# Side-chain changes in a minibinder against a RES domain-containing protein

A loop phenylalanine stands out at the binding site of the target, a RES domain-containing protein, shown here as what may be a single domain. The site also holds a tryptophan, several arginines and many small loop residues. Every structure and outcome below is computed, and none rests on a binding measurement.

Target sequence: MVQTIERSGVYYRIAKPGWNDPLDTSPAKETGGRWNPPGQFGALYLNRTIEVAAANARWQHRGRAIGLFDLQPDRRPILVATAVPNAHVLDVVTGSGIRALRLPASYPFAVDHSRCQPIGRRAYKSAIPGVACRSAAECTASSWVGEELAWFDRALPLREQGPRREFADWYPDSIPG

Starting binder, 63 residues: KWDLEKFDPLQKEVVERMKFHLSGENYKRAMAIMEKKYPKGATAEQLAESYLEFMELLEKEKQ

Computed backbone of the complex, before any changes:
């Protein structure tokens, strides 16, 4: 019925420096996200690579006169790493996975959260632990290199791996702030 | 020709993604192609499809 894809390894979350638990799924449960409707279940939204995390940070900071390095230290995003166990997650990465969900070929562009949230809920009800998806913040011409992962709150809890990294330590030197 | 201020939120997001990813020269090229293809306006999906097609063109130009 739906297609799954195997994913595992270290993923990354961007968080505010004062955040008590950056892996807490409660905020996403309250407000919702692309793959989880508000008020029903939570998810943890992760970046597959540091490059995708940086692209998302730049996207959120877009249009401002000063760069990310010019922010006060308590406003600069920190990076948290977590190891995702090997899992079969919903495939919203490949063309066949996207077609199986009847999403347009232009996905992730021009597709709002209201079209995605019912898909995530169906995956959740089917005991699928998460959604592997394309990142709109980091795409290339004919291949998608940027991936994100939504990890559902009913799946195996994730733990932080290694120290939290301050912005100056994690943000790639080759990418302007 | 196109009035970008009248675009809906999805159309505006696609344009914003184009500005974020493309150089100023390539953004102008992409917009010119799209306005010629859809002189009376393009849906968010049509903009996104055209953007992806333009990215394919850029990839071929590198080779």
């Amino acid at each position: 019925m739906v297609q799954t894809i195997e994913r595992s390894g270290v993923y990354y979350r961007i968080a505010k420096p004062g955040w008590n638990d950056p892996l807490d799924t409660s905020p996403a449960k309250e407000t919702g996200g692309r793959w989880n409707p508000p008020g029903q279940f939570g998810a943890l939204y992760l970046n597959r690579t540091i490059e995708v995390a940086a692209a998302n940070a730049r996207w959120q900071h877009r249009g401002r006169a000063i760069g990310l390095f010019d922010l006060q230290p308590d406003r600069r995003p920190i990076l948290v790493a977590t190891a995702v166990p090997n899992a079969h997650v919903l495939d919203v990465v490949t063309g066949s996975g996207i077609r199986a969900l009847r999403l347009p070929a232009s996905y992730p562009f021009a597709v709002d959260h209201s079209r995605c949230q019912p898909i995530g809920r169906r995956a959740y009800k089917s005991a699928i632990p998460g959604v592997a998806c394309r990142s709109a913040a980091e795409c290339t011409a004919s291949s998608w290199v940027g991936e994100e992962l939504a990890w559902f709150d009913r799946a195996l809890p994730l733990r932080e791996q290694g120290p939290r990294r301050e912005f100056a330590d994690w943000y790639p030197d080759s990418i302007p702030g | 020709k196109w009035d970008l201020e009248k675009f809906d939120p999805l159309q505006k997001e696609v344009v914003e993604r184009m500005k974020f990813h493309l150089s100023g020269e390539n953004y102008k090229r992409a917009m010119a192609i799209m306005e010629k293809k859809y002189p009376k306006g393009a849906t968010a999906e049509q903009l996104a499809e055209s953007y992806l097609e333009f990215m394919e063109l850029l990839e071929k130009e590198k080779q």

The binder meets the target with two helices. On helix 1, Leu10 and Val14 rest on target Ala110, while Glu16, Arg17 and Phe20 gather around target Trp59. On helix 3, Ala48, Tyr51 and Leu52 face the phenylalanine, target Phe109. This starting binder is the best design so far until a mutant improves on it.

## Leu52Trp

The predicted affinity conferred by Leu52Trp trails that of the best design so far. On helix 3, Leu52 lies against target Ser106, Phe109 and Trp144. Tryptophan keeps the aromatic partners but loses Ser106, perhaps because its broad, rigid ring fits this space less closely. Leucine stays.

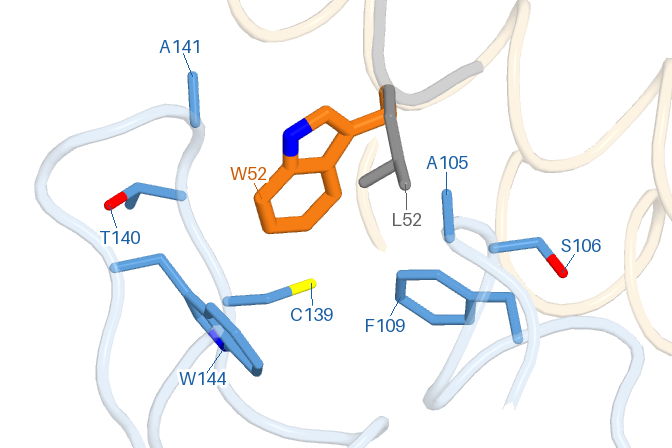
Leu52Trp, with the old side chain in gray, the new one in orange, and target residues including Ser106, Phe109 and Trp144 in blue. Only one of the repeated predictions is pictured each time, with dashes for its possible hydrogen bonds; the text counts only contacts that most of the models share.

## Glu16Tyr

Were the binder to take on Glu16Tyr, the expected result would be a loss of binding. Glu16 touches target Trp59 and forms a salt bridge with target Arg62. The uncharged tyrosine keeps only Trp59, and binder His21 parts from target Cys139. Losing the charge pair may contribute, and the change is dropped.

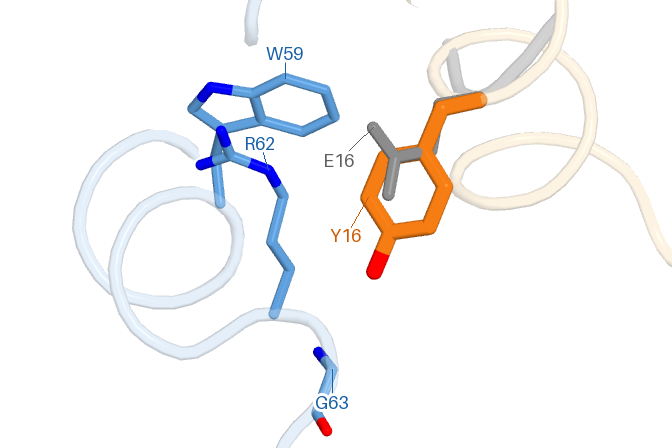
Glu16Tyr beside target Trp59, Arg62 and Gly63.

## Ala44Phe

For the Ala44Phe mutant, computed affinity falls sharply relative to the best design so far. Ala44, on helix 3, only grazes target Ala110. The mutant cannot be placed reliably on the target, so its contacts are unknown, though a lack of room for the ring is plausible. Alanine stays.

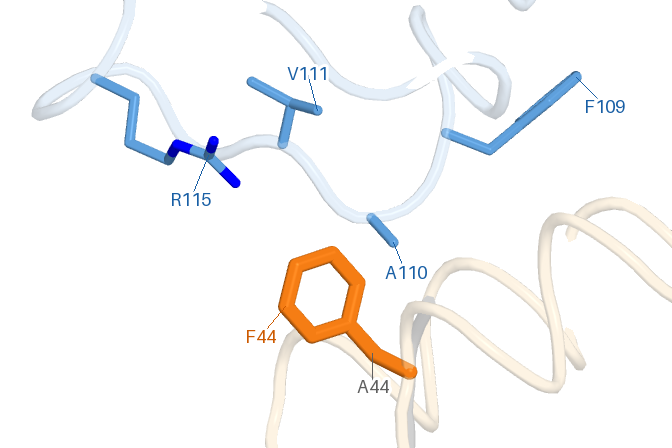
Ala44Phe laid onto the earlier design's pose, with target Phe109, Ala110, Val111 and Arg115.

## Ala44Val

The modelled affinity conferred by Ala44Val lags far behind that of the best design so far. Valine adds just two methyl groups to the alanine near target Ala110, yet no dependable complex emerges. Crowding could be responsible, compounded by the poor fit of a β-branched residue in a helix. The change is discarded.

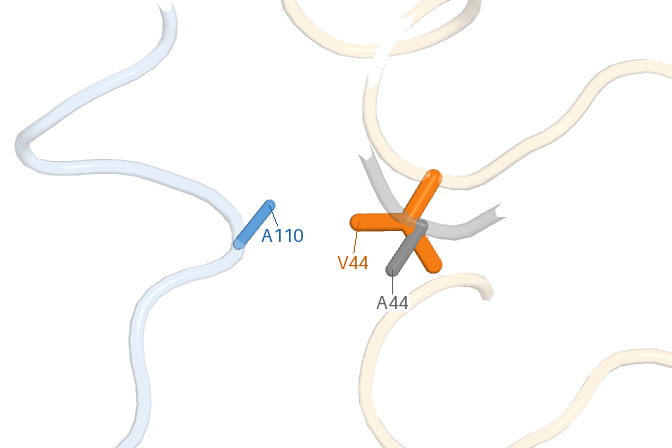
Ala44Val next to target Ala110.

## Glu45Tyr

Were the binder to adopt Glu45Tyr, the predicted result would be a large loss of binding. Glu45, on helix 3, rests on target Pro104 and pairs with the positive charge of target Arg115. Tyrosine gives up the salt bridge and merely brushes target Pro104, Ser106 and Ala110. Binder His21 and Met55 also lose target Cys139 and Thr140, respectively. Glutamate stays.

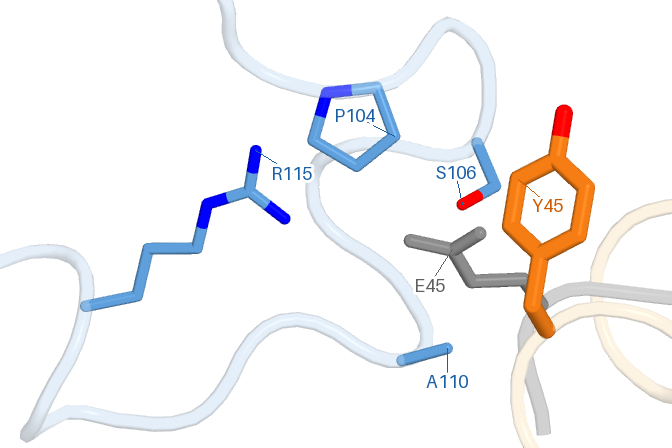
Glu45Tyr among target Pro104, Ser106, Ala110 and Arg115.

## Leu10Gly

For the Leu10Gly mutant, predicted affinity drops steeply. Leu10 covers target Ala110 and Asp112, whereas glycine makes no lasting contact. Binder Val14 also loses Ala110, and a new contact between binder Glu49 and target Ser106 does not compensate. This end of helix 1 seems to need nonpolar packing, and leucine is retained.

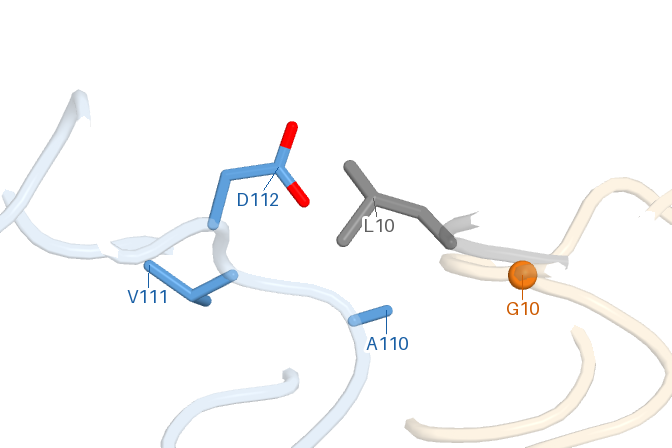
Leu10Gly opposite target Ala110, Val111 and Asp112.

## Phe20Pro

The computed affinity conferred by Phe20Pro is far below that of the best design so far. Phe20 lies against target Arg58 and Trp59; with proline, the binder's placement is uncertain. Proline both removes the aromatic ring and tends to break helices, and either effect could explain the result. Phenylalanine stays.

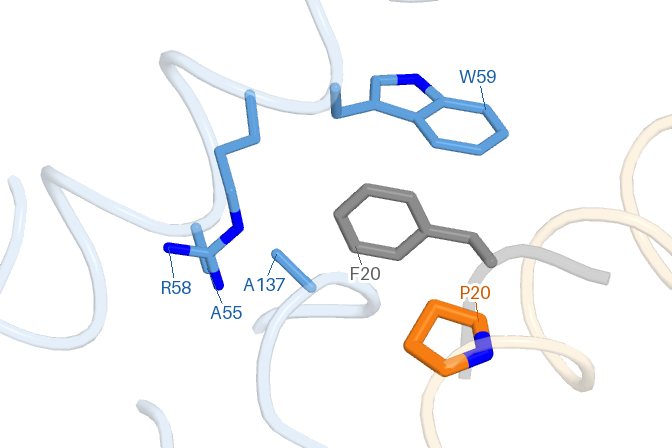
Phe20Pro with target Ala55, Arg58, Trp59 and Ala137.

## Glu13Asp

Were the binder to take on Glu13Asp, essentially no change in binding would be expected. Both acids make only glancing contact with target Trp59 from helix 1, so shortening the side chain probably costs little. The change is not carried forward.

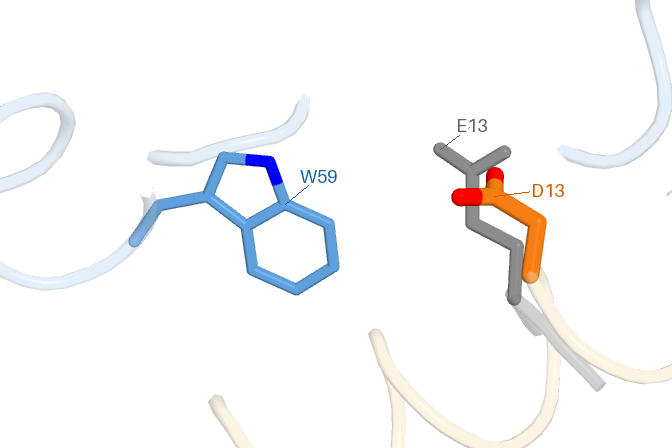
Glu13Asp near target Trp59.

## Glu45Trp

For the Glu45Trp mutant, modelled affinity falls far below that of the best design so far. Tryptophan keeps the contact with target Pro104 but not the salt bridge to target Arg115, and binder His21 and Met55 again lose target Cys139 and Thr140. Together with the tyrosine mutant, this suggests that aromatic surface cannot replace the negative charge. Glutamate remains.

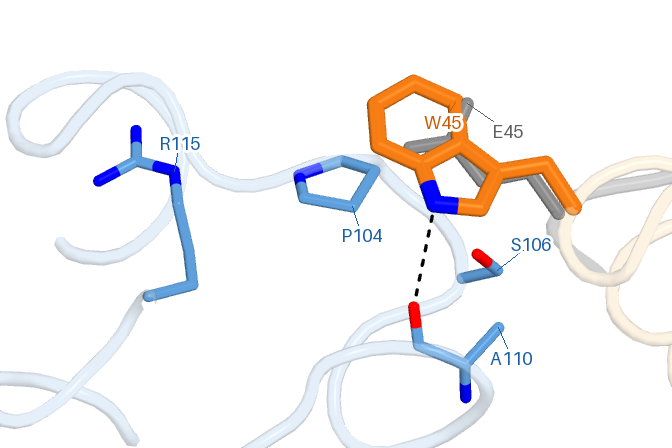
Glu45Trp with target Pro104, Ser106, Ala110 and Arg115.

## Ala44Tyr

The predicted affinity conferred by Ala44Tyr trails that of the best design so far by a wide margin. There is no trustworthy bound structure to inspect. Every larger residue tried here fares similarly, so alanine's light touch on target Ala110 probably conceals a tight space. Alanine is kept.

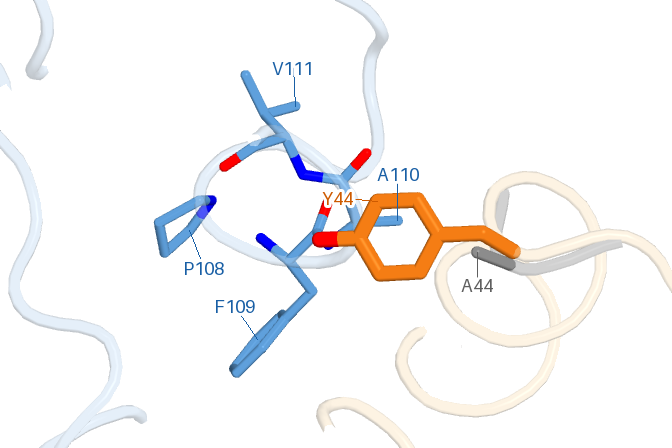
Ala44Tyr superimposed on the earlier design's pose, with target Pro108, Phe109, Ala110 and Val111.

## Arg17Lys

Were the binder to carry Arg17Lys, the computed result would be a severe loss of binding. Arg17 spans target Trp59, Phe109 and Ala136, while the lysine mutant has no well-defined position on the target. Positive charge alone appears insufficient; arginine's flat guanidinium group may suit the aromatic neighbours better. Arginine stays.

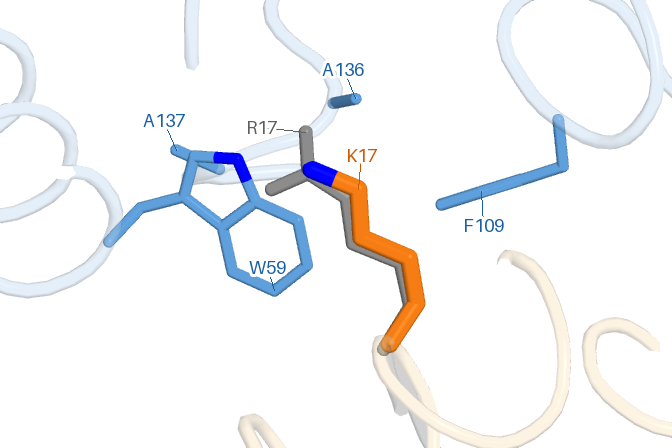
Arg17Lys among target Trp59, Phe109, Ala136 and Ala137.

## Leu10His

For the Leu10His mutant, expected affinity falls sharply. Histidine still reaches target Ala110 and Asp112, but binder Val14, His21 and Leu52 lose target Ala110, Cys139 and Ser106, respectively. Binder Glu45 and Ala48 pick up Ser106. Glycine also costs Val14 its contact, so leucine may help seat this end of the helix. The change is dropped.

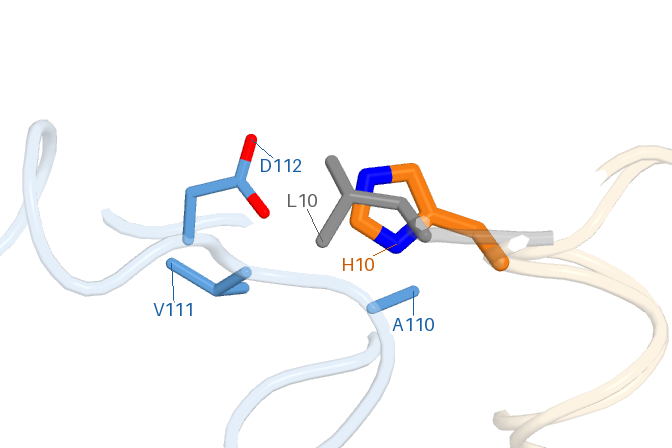
Leu10His facing target Ala110, Val111 and Asp112.

## Leu52Met

The modelled affinity conferred by Leu52Met roughly equals that of the best design so far. Methionine keeps target Ser106 and Phe109 but lets go of Trp144, and target Cys139 now meets binder Met55 instead of His21. Set against the tryptophan mutant, this suggests that a slimmer nonpolar chain reaching Ser106 suits the position. Without a gain, leucine stays.

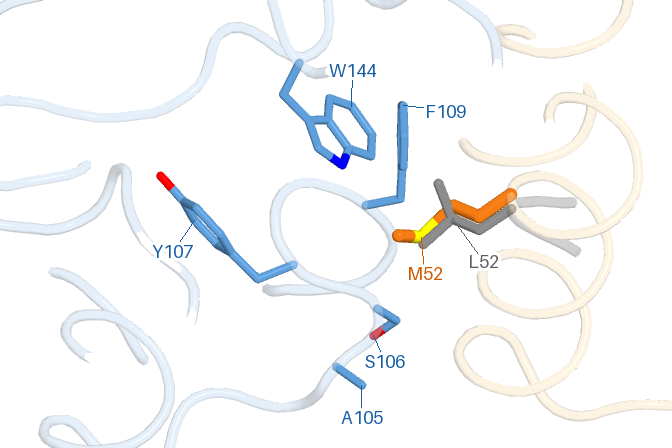
Leu52Met with target Ser106, Phe109 and Trp144.

## Glu56Leu

Were the binder to take on Glu56Leu, predicted binding would hardly change. Glu56, on helix 3, hydrogen-bonds to the backbone of target Ser142, whereas leucine only skims target Ala141 and Ser142. Binder Glu59 gains hydrogen bonds to the backbone of both, which may offset the loss. The change is not kept.

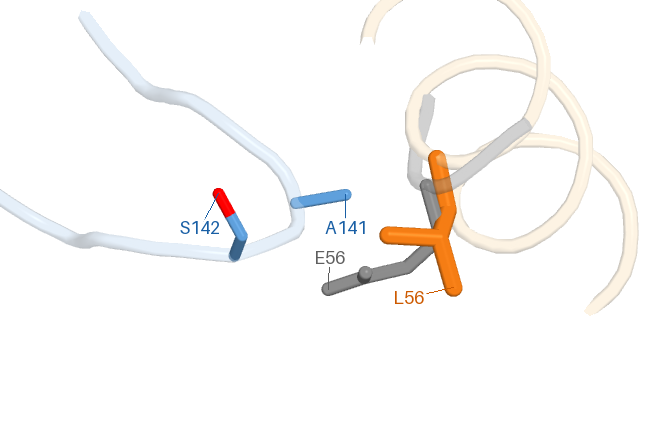
Glu56Leu beside target Ala141 and Ser142.

## Ala48Gly

For the Ala48Gly mutant, computed affinity rises relative to the best design so far. Ala48 sits against target Phe109, while glycine only lightly touches it and target Ser106. Binder Glu49 now reaches target Ala105 and Ser106, although binder His21 and Met55 lose target Cys139 and Ala141, respectively. Glycine usually destabilizes a helix, but removing the methyl group may let helix 3 settle better against this loop. Ala48Gly is carried forward.

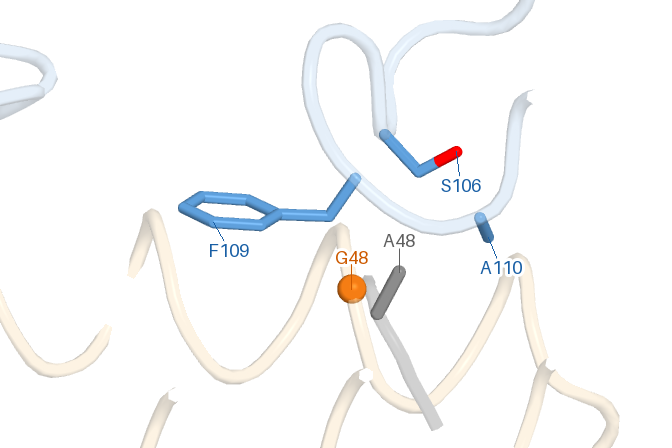
Ala48Gly opposite target Ser106, Phe109 and Ala110.

## Arg17Gln

The predicted affinity conferred by Arg17Gln trails that of the best design so far, which now contains Gly48. The shorter glutamine retains target Trp59 and Phe109 but loses Ala136, suggesting that it fills this space incompletely. Arginine stays.

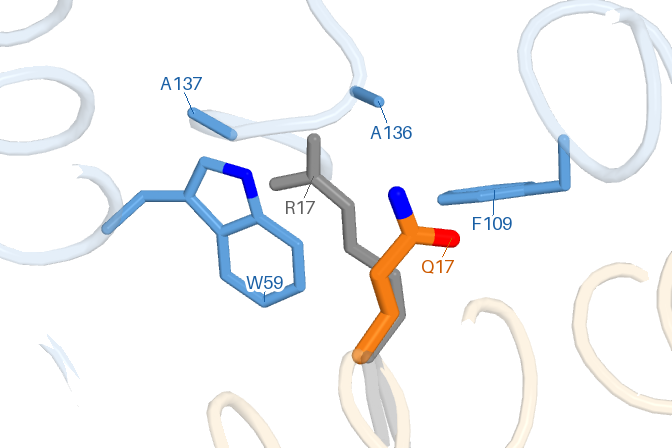
Arg17Gln with target Trp59, Phe109, Ala136 and Ala137.

## Tyr51Leu

Were the binder to adopt Tyr51Leu, the expected result would be an improvement in binding. Both side chains lean on target Phe109 from helix 3. The differences appear on helix 1: binder Phe20 gains target Ala137, His21 gains target Phe109, and Glu16 loses target Arg62. The smaller, helix-friendly leucine may leave room for closer packing around Phe109. Tyr51Leu joins Ala48Gly in the best design so far.

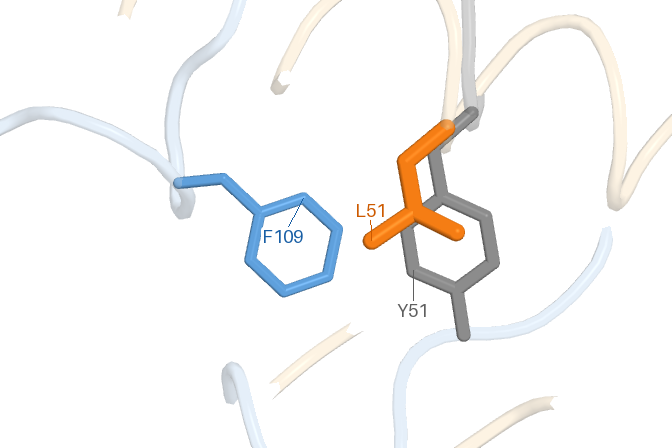
Tyr51Leu against target Phe109.

## His21Leu

For the His21Leu mutant, modelled affinity falls. His21, on helix 1, touches target Phe109 and Ala137 and hydrogen-bonds to the backbone of target Ala136. Leucine keeps only Phe109, while binder Met55 gains target Cys139. The missing hydrogen bond, which a leucine side chain cannot make, is a likely cause. Histidine stays.

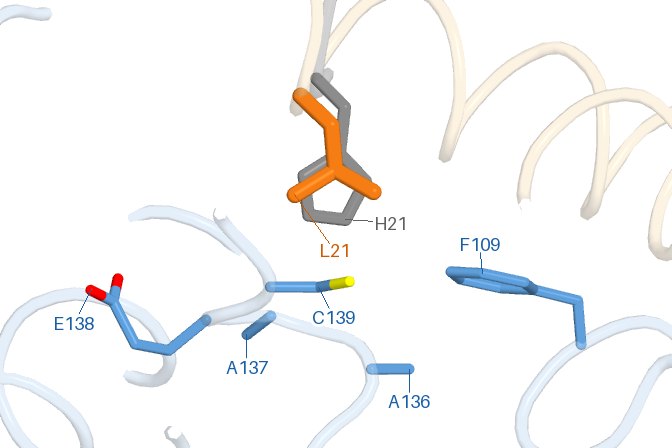
His21Leu near target Phe109, Ala136, Ala137 and Cys139.

## Arg17Phe

The computed affinity conferred by Arg17Phe about matches that of the best design so far. Like arginine, phenylalanine contacts target Trp59, Phe109 and Ala136. Given the predicted losses with lysine and glutamine, a large, flat group seems to matter more here than charge. Arginine is retained.

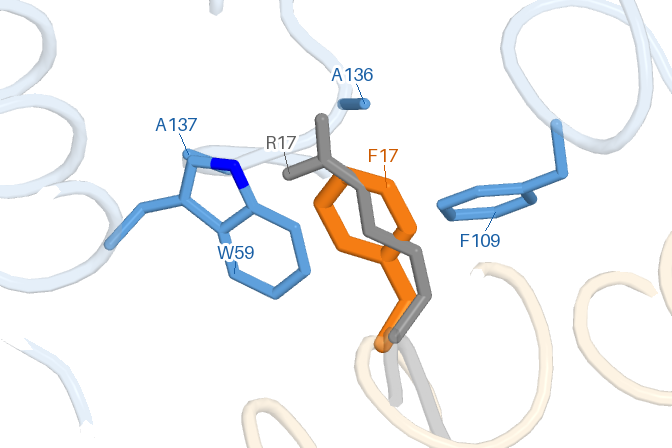
Arg17Phe among target Trp59, Phe109, Ala136 and Ala137.

## Ala48Gly/Tyr51Leu

The best design overall is Ala48Gly/Tyr51Leu. It is predicted to bind far better than the starting binder, and its interface is modelled with confidence.

Final sequence: KWDLEKFDPLQKEVVERMKFHLSGENYKRAMAIMEKKYPKGATAEQLGESLLEFMELLEKEKQ

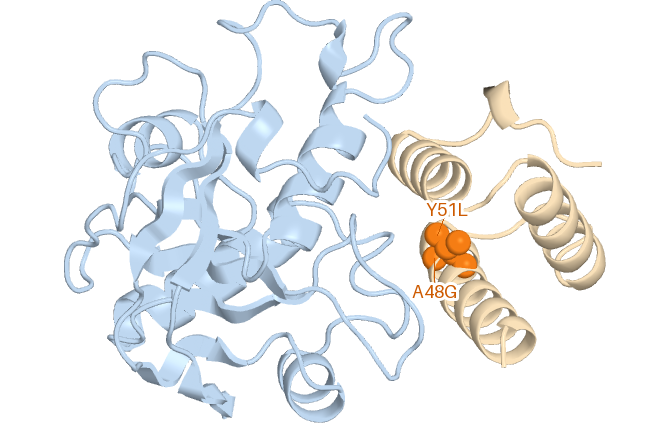
The whole Ala48Gly/Tyr51Leu complex, with the target in pale blue, the binder in pale orange and the changed side chains as orange spheres.

## What this target wants from a binder

The predictions favor a close fit around target Phe109. On binder helix 3, that means glycine at 48, leucine rather than tyrosine at 51, and leucine or methionine at 52, with Met55 also touching the ring in the final model. Nearby, they favor a small alanine at 44 and a glutamate at 45 to pair with target Arg115.

On binder helix 1, they favor leucine at 10 against target Ala110, arginine or phenylalanine at 17 between target Trp59 and Phe109, and a hydrogen-bonding histidine at 21. Phenylalanine at 20 covers target Arg58 and Trp59, though it is compared only with proline. Glutamate is preferred to tyrosine at 16, yet the final design does without its salt bridge. Binder positions 13 and 56 each tolerate the one change tried.

The changes to avoid in the binder, by these predictions, are extra bulk at 44, aromatic rings at 45, tryptophan at 52, glycine or histidine at 10, lysine or glutamine at 17, proline at 20 and leucine at 21.